Reshaping an antibody interface against a HicB-like antitoxin

A tyrosine on a helix, flanked by small residues and lying near a proline-glycine loop, marks this site on a bacterial HicB-like antitoxin domain protein. Toward the helix's end, the surface turns acidic.

Target sequence: MREVIIYHGEDSYWIAECPSLPGCISQGKTKEEAIQNAKEAISCYIHALEEDHLSVPSERFDAMVVAV

Starting antibody Fv: VH: QVQLVQSGAEVKKPGSSVKVSCKASGGFFSTNHRSWVRQAPGQGLEWMGGIFILLGQTNYAQKFQGRVTITADESSAYMELSSLRSEDTAVYYCATPDFARGIDSFAYWGQGTLVTVSS VL: DIQMTQSPSTLSASVGDRVTITCRASQNINNYLAWYQQKPGKAPNLLIYKASNLHTGVPSRFSGSGSGTEFTLTISSLQPDDLATYYCQQDDDLSTFGQGTKVEVK

In silico complex, binder last:
């Protein structure tokens, strides 16, 4: 199970990022589409690491939103 | 729409090294992987290795272990092949999957770089 | 060491023919198989990923099937533009390409 951050992108797209997998970013025209695409992207990213016999980064559940 | 643009053709002597670059551009979605595939004249495709760019982790095909080094920076990946022999004459491609769209196969390819190894 | 064997090595067919290319893996690769088309002097172009998913922009006459160790690329009605060499690729354990199938149009 992985944390995913959802936010509004450009041109009415929604962005979904998985912070525990660097560079694992998806988008969709709706939040629901972005979430579904993120599930597929996470699966692909993890499989590609396993295919290459590399360690899969662990999820630490430490994502935070702060005002600056 | 990711575009991969590679450095130009090279002529090398046996025993030397070559370093081919692959610059990625286009889109909010940086690819987080780059692979290198070569093709000798009249031959098939041969995977050499790849890198997870933001993790900095690489893996190489056994045939090239010890001779190939793949590195990357923010927008480019590099493949260096050392101790060149005439059998290394080939077109070298960079390629990448599109994980953002759930595509685990090479959706994007560079134009190829011809490396000729001759005396 | 997953070996990929394509058949046939060369294929000649007429426009409109149904064309089938087979790829066999030396061990179970589930559905982690892709098909590529390569025209002379050009980089390969992705046709099919995960055995059966048609890549965006690829004509619907191309289809893929199979799982485990046997996989098939089908062109339902061969067109002149389909003159190319076709490669399968596994990415279940590292990556390995088949040796290629050259398709000639009569």
């Amino acid at each position: 199970m992985r944390e995913v951050i959802i936010y509004h992108g450009e041109d009415s797209y929604w962005i979904a990022e998985c912070p525990s997998l660097p560079g694992c970013i998806s988008q969709g025209k709706t939040k629901e589409e972005a979430i579904q695409n993120a599930k597929e992207a996470i699966s692909c990213y993890i499989h590609a690491l396993e295919e290459d016999h590399l360690s899969v980064p662990s999820e630490r559940f430490d994502a935070m939103v702060v005002a600056v | 729409q990711v575009q991969l643009v590679q450095s130009g053709a090279e002529v090398k002597k046996p025993g030397s090294s070559v370093k081919v670059s692959c610059k990625a551009s286009g889109g909010f979605f940086s690819t987080n992987h780059r692979s290198w595939v070569r093709q000798a004249p009249g031959q098939g495709l041969e995977w050499m290795g790849g890198i997870f760019i933001l993790l900095g982790q690489t893996n190489y095909a056994q045939k090239f272990q010890g001779r190939v080094t793949i590195t990357a920076d923010e927008s480019s990946a590099y493949m260096e092949l050392s101790s060149l022999r005439s059998e290394d004459t080939a077109v070298y491609y960079c390629a990448t999957p599109d994980f953002a769209r759930g595509i685990d196969s090479f959706a994007y390819w560079g134009q190829g770089t011809l490396v000729t190894v001759s005396s | 060491d997953i070996q990929m064997t394509q058949s046939p090595s060369t294929l000649s067919a007429s426009v409109g023919d149904r064309v089938t290319i087979t790829c066999r893996a030396s061990q179970n690769i589930n559905n982690y198989l892709a098909w590529y088309q390569q025209k002379p002097g050009k980089a390969p172009n992705l046709l099919i990923y995960k055995a059966s998913n048609l890549h965006t922009g690829v004509p619907s006459r191309f289809s893929g099937s199979g799982s485990g160790t046997e996989f098939t690329l089908t062109i339902s009605s061969l067109q002149p533009d389909d003159l190319a060499t076709y490669y399968c690729q596994q990415d279940d354990d590292l990556s390995t390409f088949g040796q290629g199938t050259k398709v000639e149009v009569k």

Residues are numbered sequentially along each chain, not by an antibody convention. All structures and changes in binding described here were computed, not measured.

At the start, heavy-chain Phe52 (CDR-H2) and Phe99 (CDR-H3) both rested against that tyrosine, target Tyr45, while the light chain met target His47 and Glu51 through His53.

In the first trial, heavy-chain Phe52→Ile and Phe99→Tyr were predicted to destabilize the complex severely. Phe52 had covered target Tyr45, Ala48, Leu49 and Leu54, and Phe99 had covered Cys44, Tyr45 and Ala48. No reliable pose emerged, but losing one ring and adding a hydroxyl to the other may suit this greasy surface poorly.

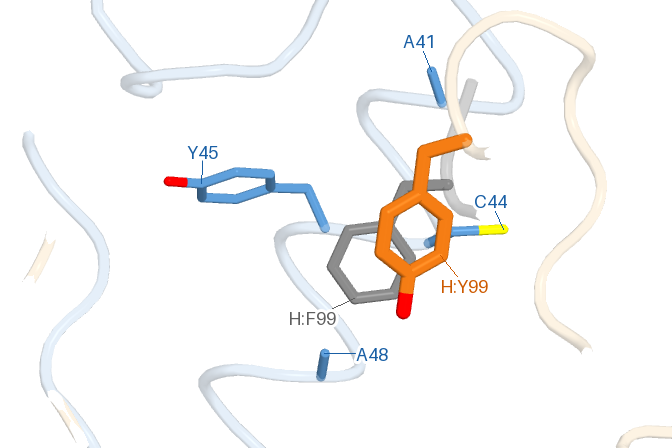
Heavy-chain Phe99→Tyr near target Cys44, Tyr45 and Ala48, with the old side chain gray, the new one orange and target residues blue. These views use one predicted model apiece and draw its polar contacts as dashes; the text goes by what most predictions agree on, which may be fewer bonds.

Heavy-chain Asn59→Arg (CDR-H2) with Gly102→Pro (CDR-H3) was predicted to be strongly deleterious. Asn59 had hydrogen-bonded to the backbone of target Asp52, while Gly102 only grazed Glu40 and Cys44. The variant could not be placed confidently; arginine may be too long for that bond, or proline may distort the loop.

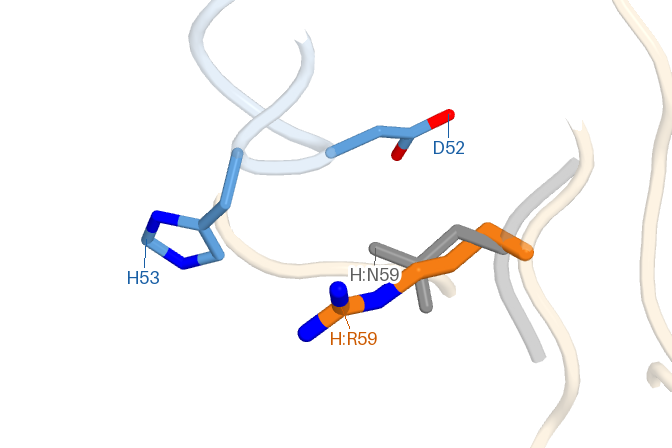
Heavy-chain Asn59→Arg beside target Asp52 and His53.

For heavy-chain Phe52→Met and Phe99→Glu, the prediction was a large destabilization, with no trustworthy pose. Both rings left target Tyr45, and glutamate would probably have paid heavily for burying its charge.

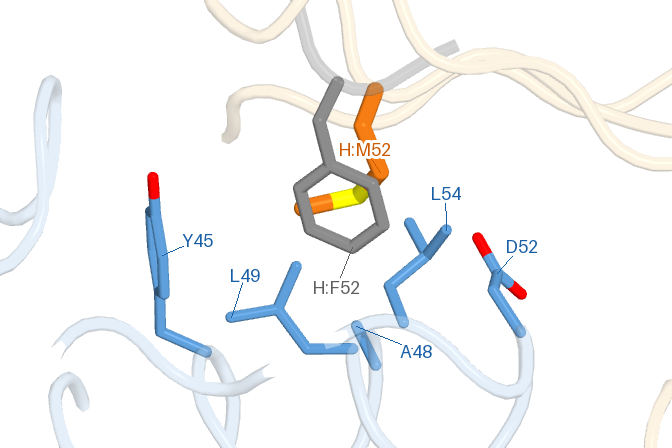
Heavy-chain Phe52→Met near target Tyr45, Ala48, Leu49 and Leu54.

Heavy-chain His33→Lys (CDR-H1) and light-chain Tyr32→Trp (CDR-L1) were predicted to stabilize the complex. Histidine had hardly reached target Asp52, whereas the longer, positive lysine formed a salt bridge with it. Tryptophan lay against target His47, as tyrosine had. Elsewhere, heavy-chain Ala100 gained target Ser26 and heavy-chain Phe28 lost Ile15. This variant became the current lead.

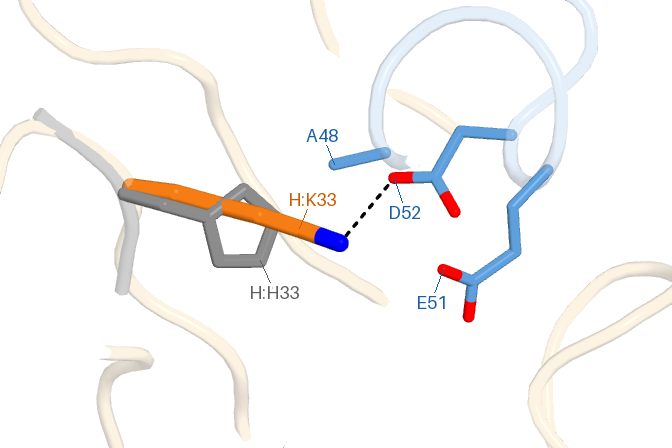
Heavy-chain His33→Lys near target Glu51 and Asp52.

Heavy-chain Phe29→Gly (CDR-H1) plus Phe52→Asp was predicted to be highly deleterious, and the pose was uncertain. Glycine removed the ring that had lain on target Ile25, and aspartate put a charge where the hydrophobic patch around Leu49 had been covered. Either could explain the loss.

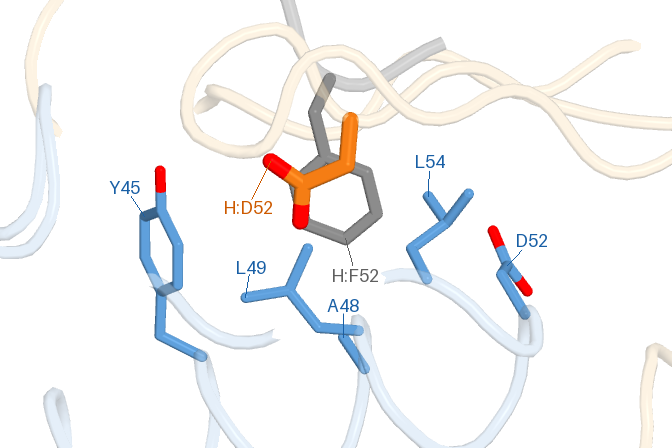
Heavy-chain Phe52→Asp, laid onto the earlier design's pose, near target Tyr45, Ala48 and Leu49.

The CDR-H2 mutations heavy-chain Phe52→Leu and Leu54→Phe were predicted to destabilize the complex sharply. Phe54 extended the old contact with target Pro22 to Gly23, but Leu52 held only target Leu49, giving up Tyr45, Ala48 and Leu54. Hydrophobicity alone apparently could not replace the breadth of a ring.

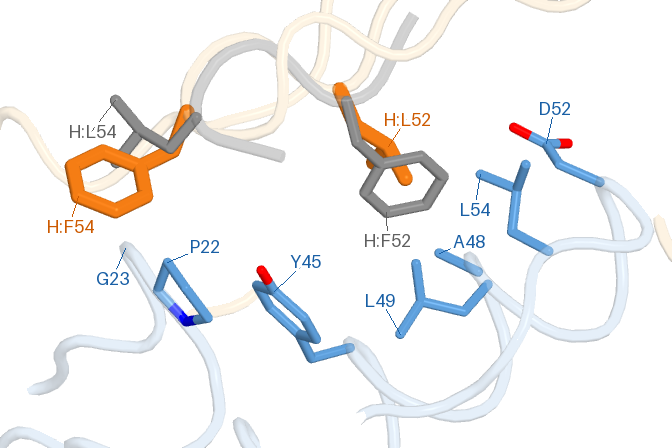
Heavy-chain Phe52→Leu and Leu54→Phe near target Pro22, Gly23, Tyr45 and Leu49.

Heavy-chain Lys33→Ile with Phe99→Leu was predicted to be deleterious. Isoleucine surrendered the salt bridge to target Asp52 and merely brushed Ala48. Leucine kept target Cys44 and Tyr45 but lost Ala48, and heavy-chain Ala100 left target Ser26. Lost charge pairing and thinner packing may both have counted.

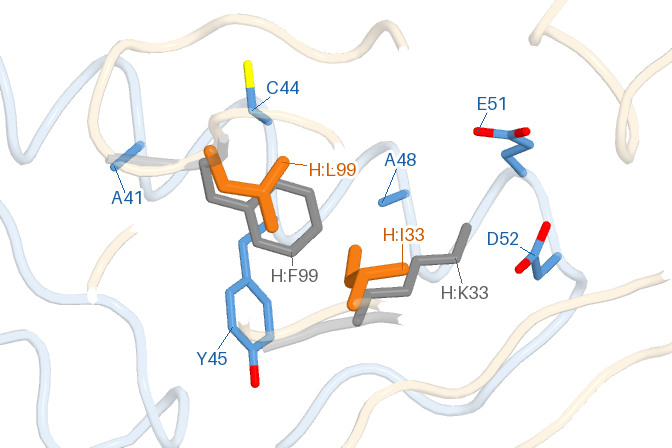
Heavy-chain Lys33→Ile and Phe99→Leu near target Tyr45, Ala48 and Asp52.

In CDR-H3, heavy-chain Phe99→His and Gly102→Asp were predicted to destabilize the complex greatly. Without a dependable pose, the reasons are tentative: histidine offered the target helix a smaller, more polar ring, and aspartate may have been repelled by target Glu40.

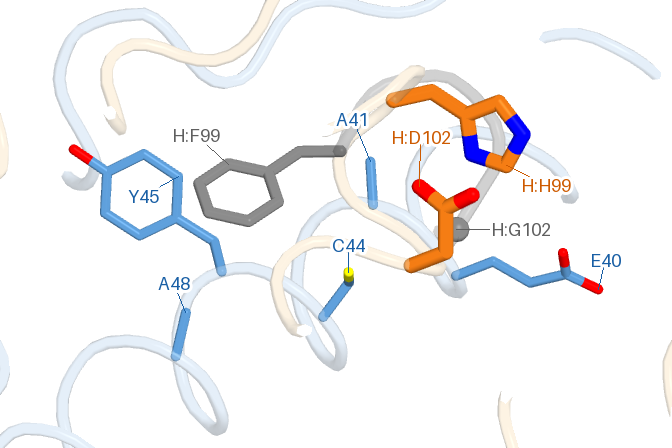
Heavy-chain Phe99→His and Gly102→Asp, laid onto the earlier design's pose, near target Glu40, Cys44 and Tyr45.

Heavy-chain Asp104→Asn (CDR-H3) and light-chain Trp32→Tyr were predicted to be neutral. Asp104 had only skimmed target Cys44 and His47, and asparagine skimmed just Cys44. Either aromatic residue packed against target His47, which suggests that the earlier gain owed more to heavy-chain Lys33 than to tryptophan. The current lead was kept.

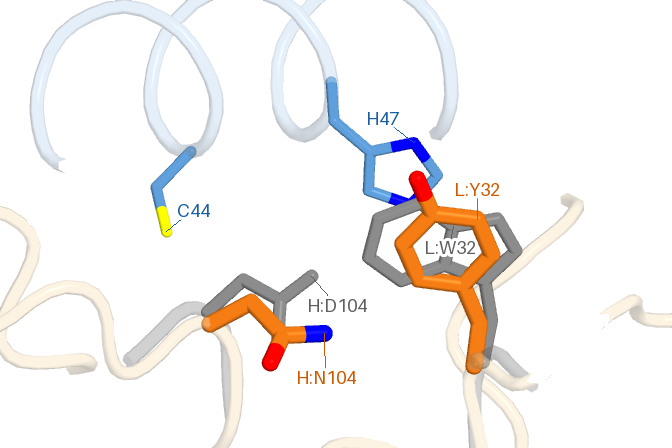
Light-chain Trp32→Tyr and heavy-chain Asp104→Asn near target Cys44 and His47.

Pairing heavy-chain Lys33→Tyr with light-chain Trp32→Tyr was predicted to destabilize the complex. The salt bridge to target Asp52 became a hydrogen bond. Light-chain Tyr32 still met target His47, though light-chain Asp91 lost its backbone hydrogen bond to that residue. Since Trp32→Tyr had just appeared tolerable, the missing positive charge was the likelier cause.

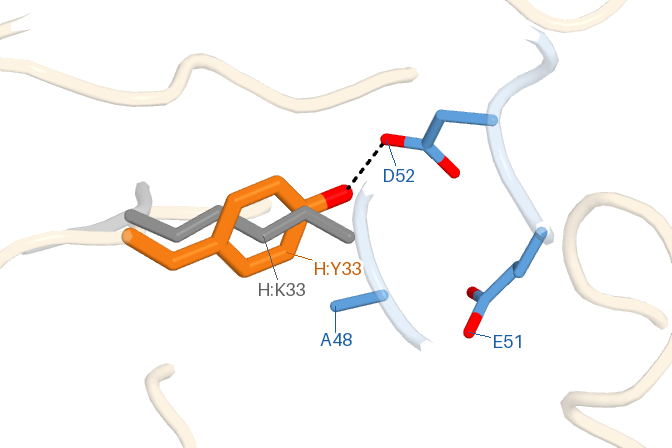
Heavy-chain Lys33→Tyr beside target Glu51 and Asp52.

Heavy-chain Asn32→Pro (CDR-H1) and light-chain Asp91→Ser (CDR-L3) were predicted to be beneficial. Proline exchanged a hydrogen bond to the backbone of target Pro22 for packing against Gly23 and Tyr45. Serine kept the backbone bond to target His47 while removing a negative charge near Glu51. Better packing and less repulsion could each have helped, and both mutations entered the current lead.

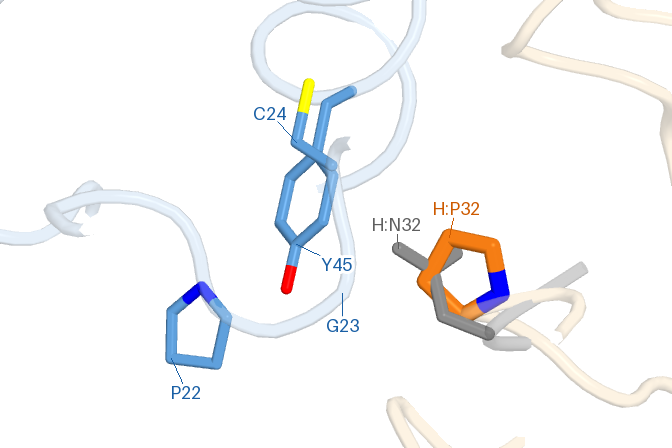
Heavy-chain Asn32→Pro near target Pro22, Gly23 and Tyr45.

With heavy-chain Phe99→Thr and light-chain Trp32→Ser, the complex was predicted to be far less stable. Phe99 had by now spanned target Ala41, Cys44, Tyr45 and Ala48; threonine reached only Cys44. Serine abandoned target His47 and scarcely met Glu51. Light-chain Ser91 also lost its bond to His47, and heavy-chain Asp104 came near the like-charged Glu51. Small side chains seemingly left too much of the helix bare.

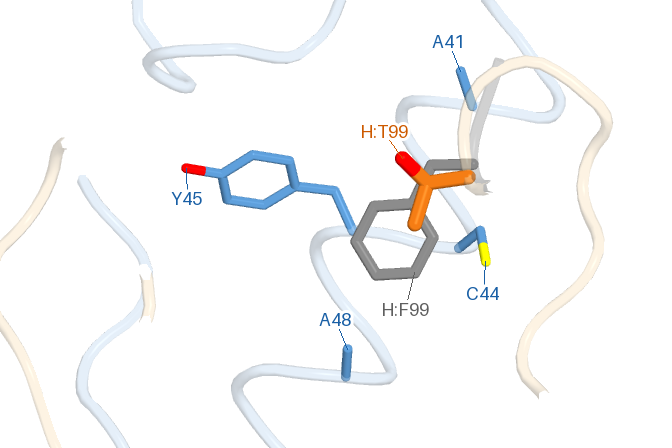
Heavy-chain Phe99→Thr near target Ala41, Cys44, Tyr45 and Ala48.

Heavy-chain Leu55→Val (CDR-H2) and Arg101→Pro (CDR-H3) were predicted to be deleterious. Leucine had touched target Pro22, Tyr45 and Pro57, but the shorter valine retained only Pro22. Position 101 stayed at the fringe of target Glu40, so lost reach is the visible explanation, although proline may also have affected the loop.

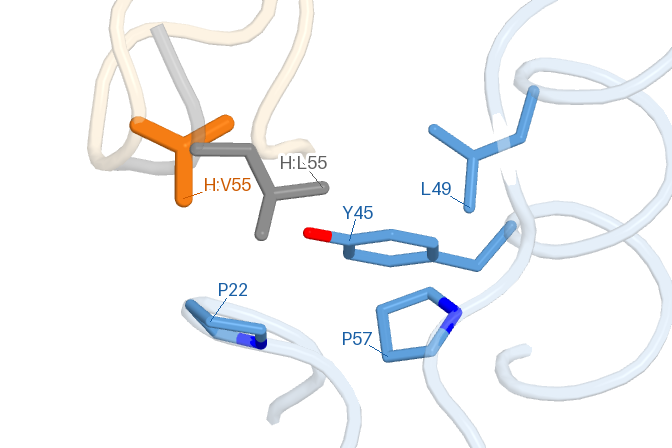
Heavy-chain Leu55→Val near target Pro22, Tyr45 and Pro57.

Heavy-chain Lys33→Tyr with light-chain Trp32→Ser was predicted to destabilize the complex. A hydrogen bond again replaced the salt bridge to target Asp52, and serine traded packing on His47 for a hydrogen bond to Glu51. Light-chain Ser91 lost its bond to His47, and light-chain Asp92 drew close to Glu51. The penalty was milder than when Trp32→Ser accompanied Phe99→Thr, hinting that heavy-chain Phe99 accounted for much of that larger loss.

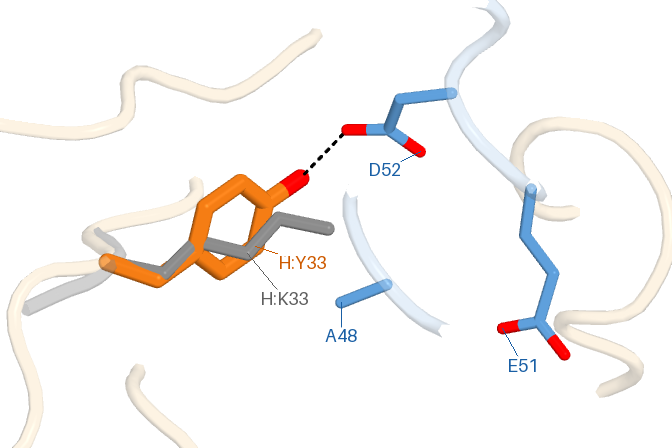
Heavy-chain Lys33→Tyr near target Ala48, Glu51 and Asp52.

In CDR-H2, heavy-chain Leu54→Phe and Thr58→Ala were predicted to stabilize the complex. The ring covered target Gly23 as well as Pro22, plausibly because glycine lets a flat side chain approach the backbone. Position 58 remained marginal to target Leu54, while heavy-chain Leu55 shifted from target Tyr45 to Leu49. Both mutations were kept. The result also suggests that Phe52→Leu drove the earlier loss involving Leu54→Phe.

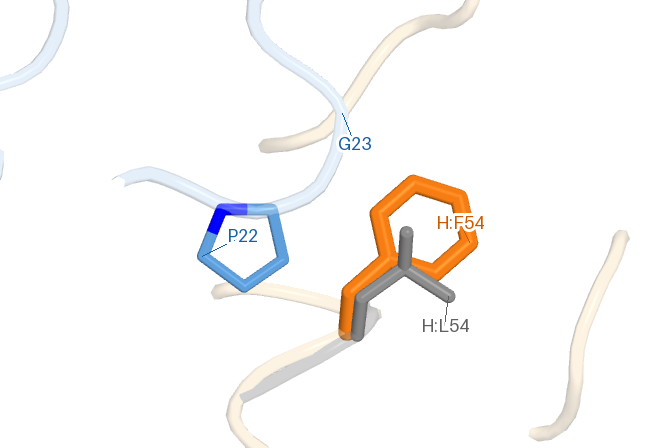
Heavy-chain Leu54→Phe beside target Pro22 and Gly23.

This variant was the best overall, carrying heavy-chain Pro32, Lys33, Phe54 and Ala58 with light-chain Trp32 and Ser91. It was predicted to bind far better than the starting antibody, with a confidently modelled interface.

Final antibody: VH: QVQLVQSGAEVKKPGSSVKVSCKASGGFFSTPKRSWVRQAPGQGLEWMGGIFIFLGQANYAQKFQGRVTITADESSAYMELSSLRSEDTAVYYCATPDFARGIDSFAYWGQGTLVTVSS VL: DIQMTQSPSTLSASVGDRVTITCRASQNINNWLAWYQQKPGKAPNLLIYKASNLHTGVPSRFSGSGSGTEFTLTISSLQPDDLATYYCQQSDDLSTFGQGTKVEVK

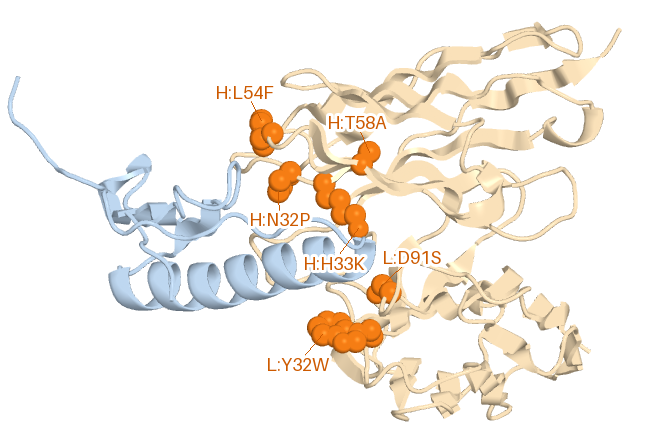
The final complex, with the target pale blue, the antibody pale orange and side chains that differ from the start as orange spheres.

Because mutations came in pairs, individual roles remain inferences. The predictions favor phenylalanines at heavy-chain 52 and 99 over the surface around target Tyr45 and Ala48, supported by heavy-chain Pro32, Phe54 and Leu55 along the Pro22–Gly23 loop. At the acidic end, they favor heavy-chain Lys33, which finally paired with both target Glu51 and Asp52, and an uncharged residue at light-chain 91. They also favor an aromatic light-chain 32 against target His47 and retaining heavy-chain Asn59 for its bond to the target backbone. They disfavor shrinking the central phenylalanines or making them polar, removing the lysine's charge, and placing acidic side chains near the target's own.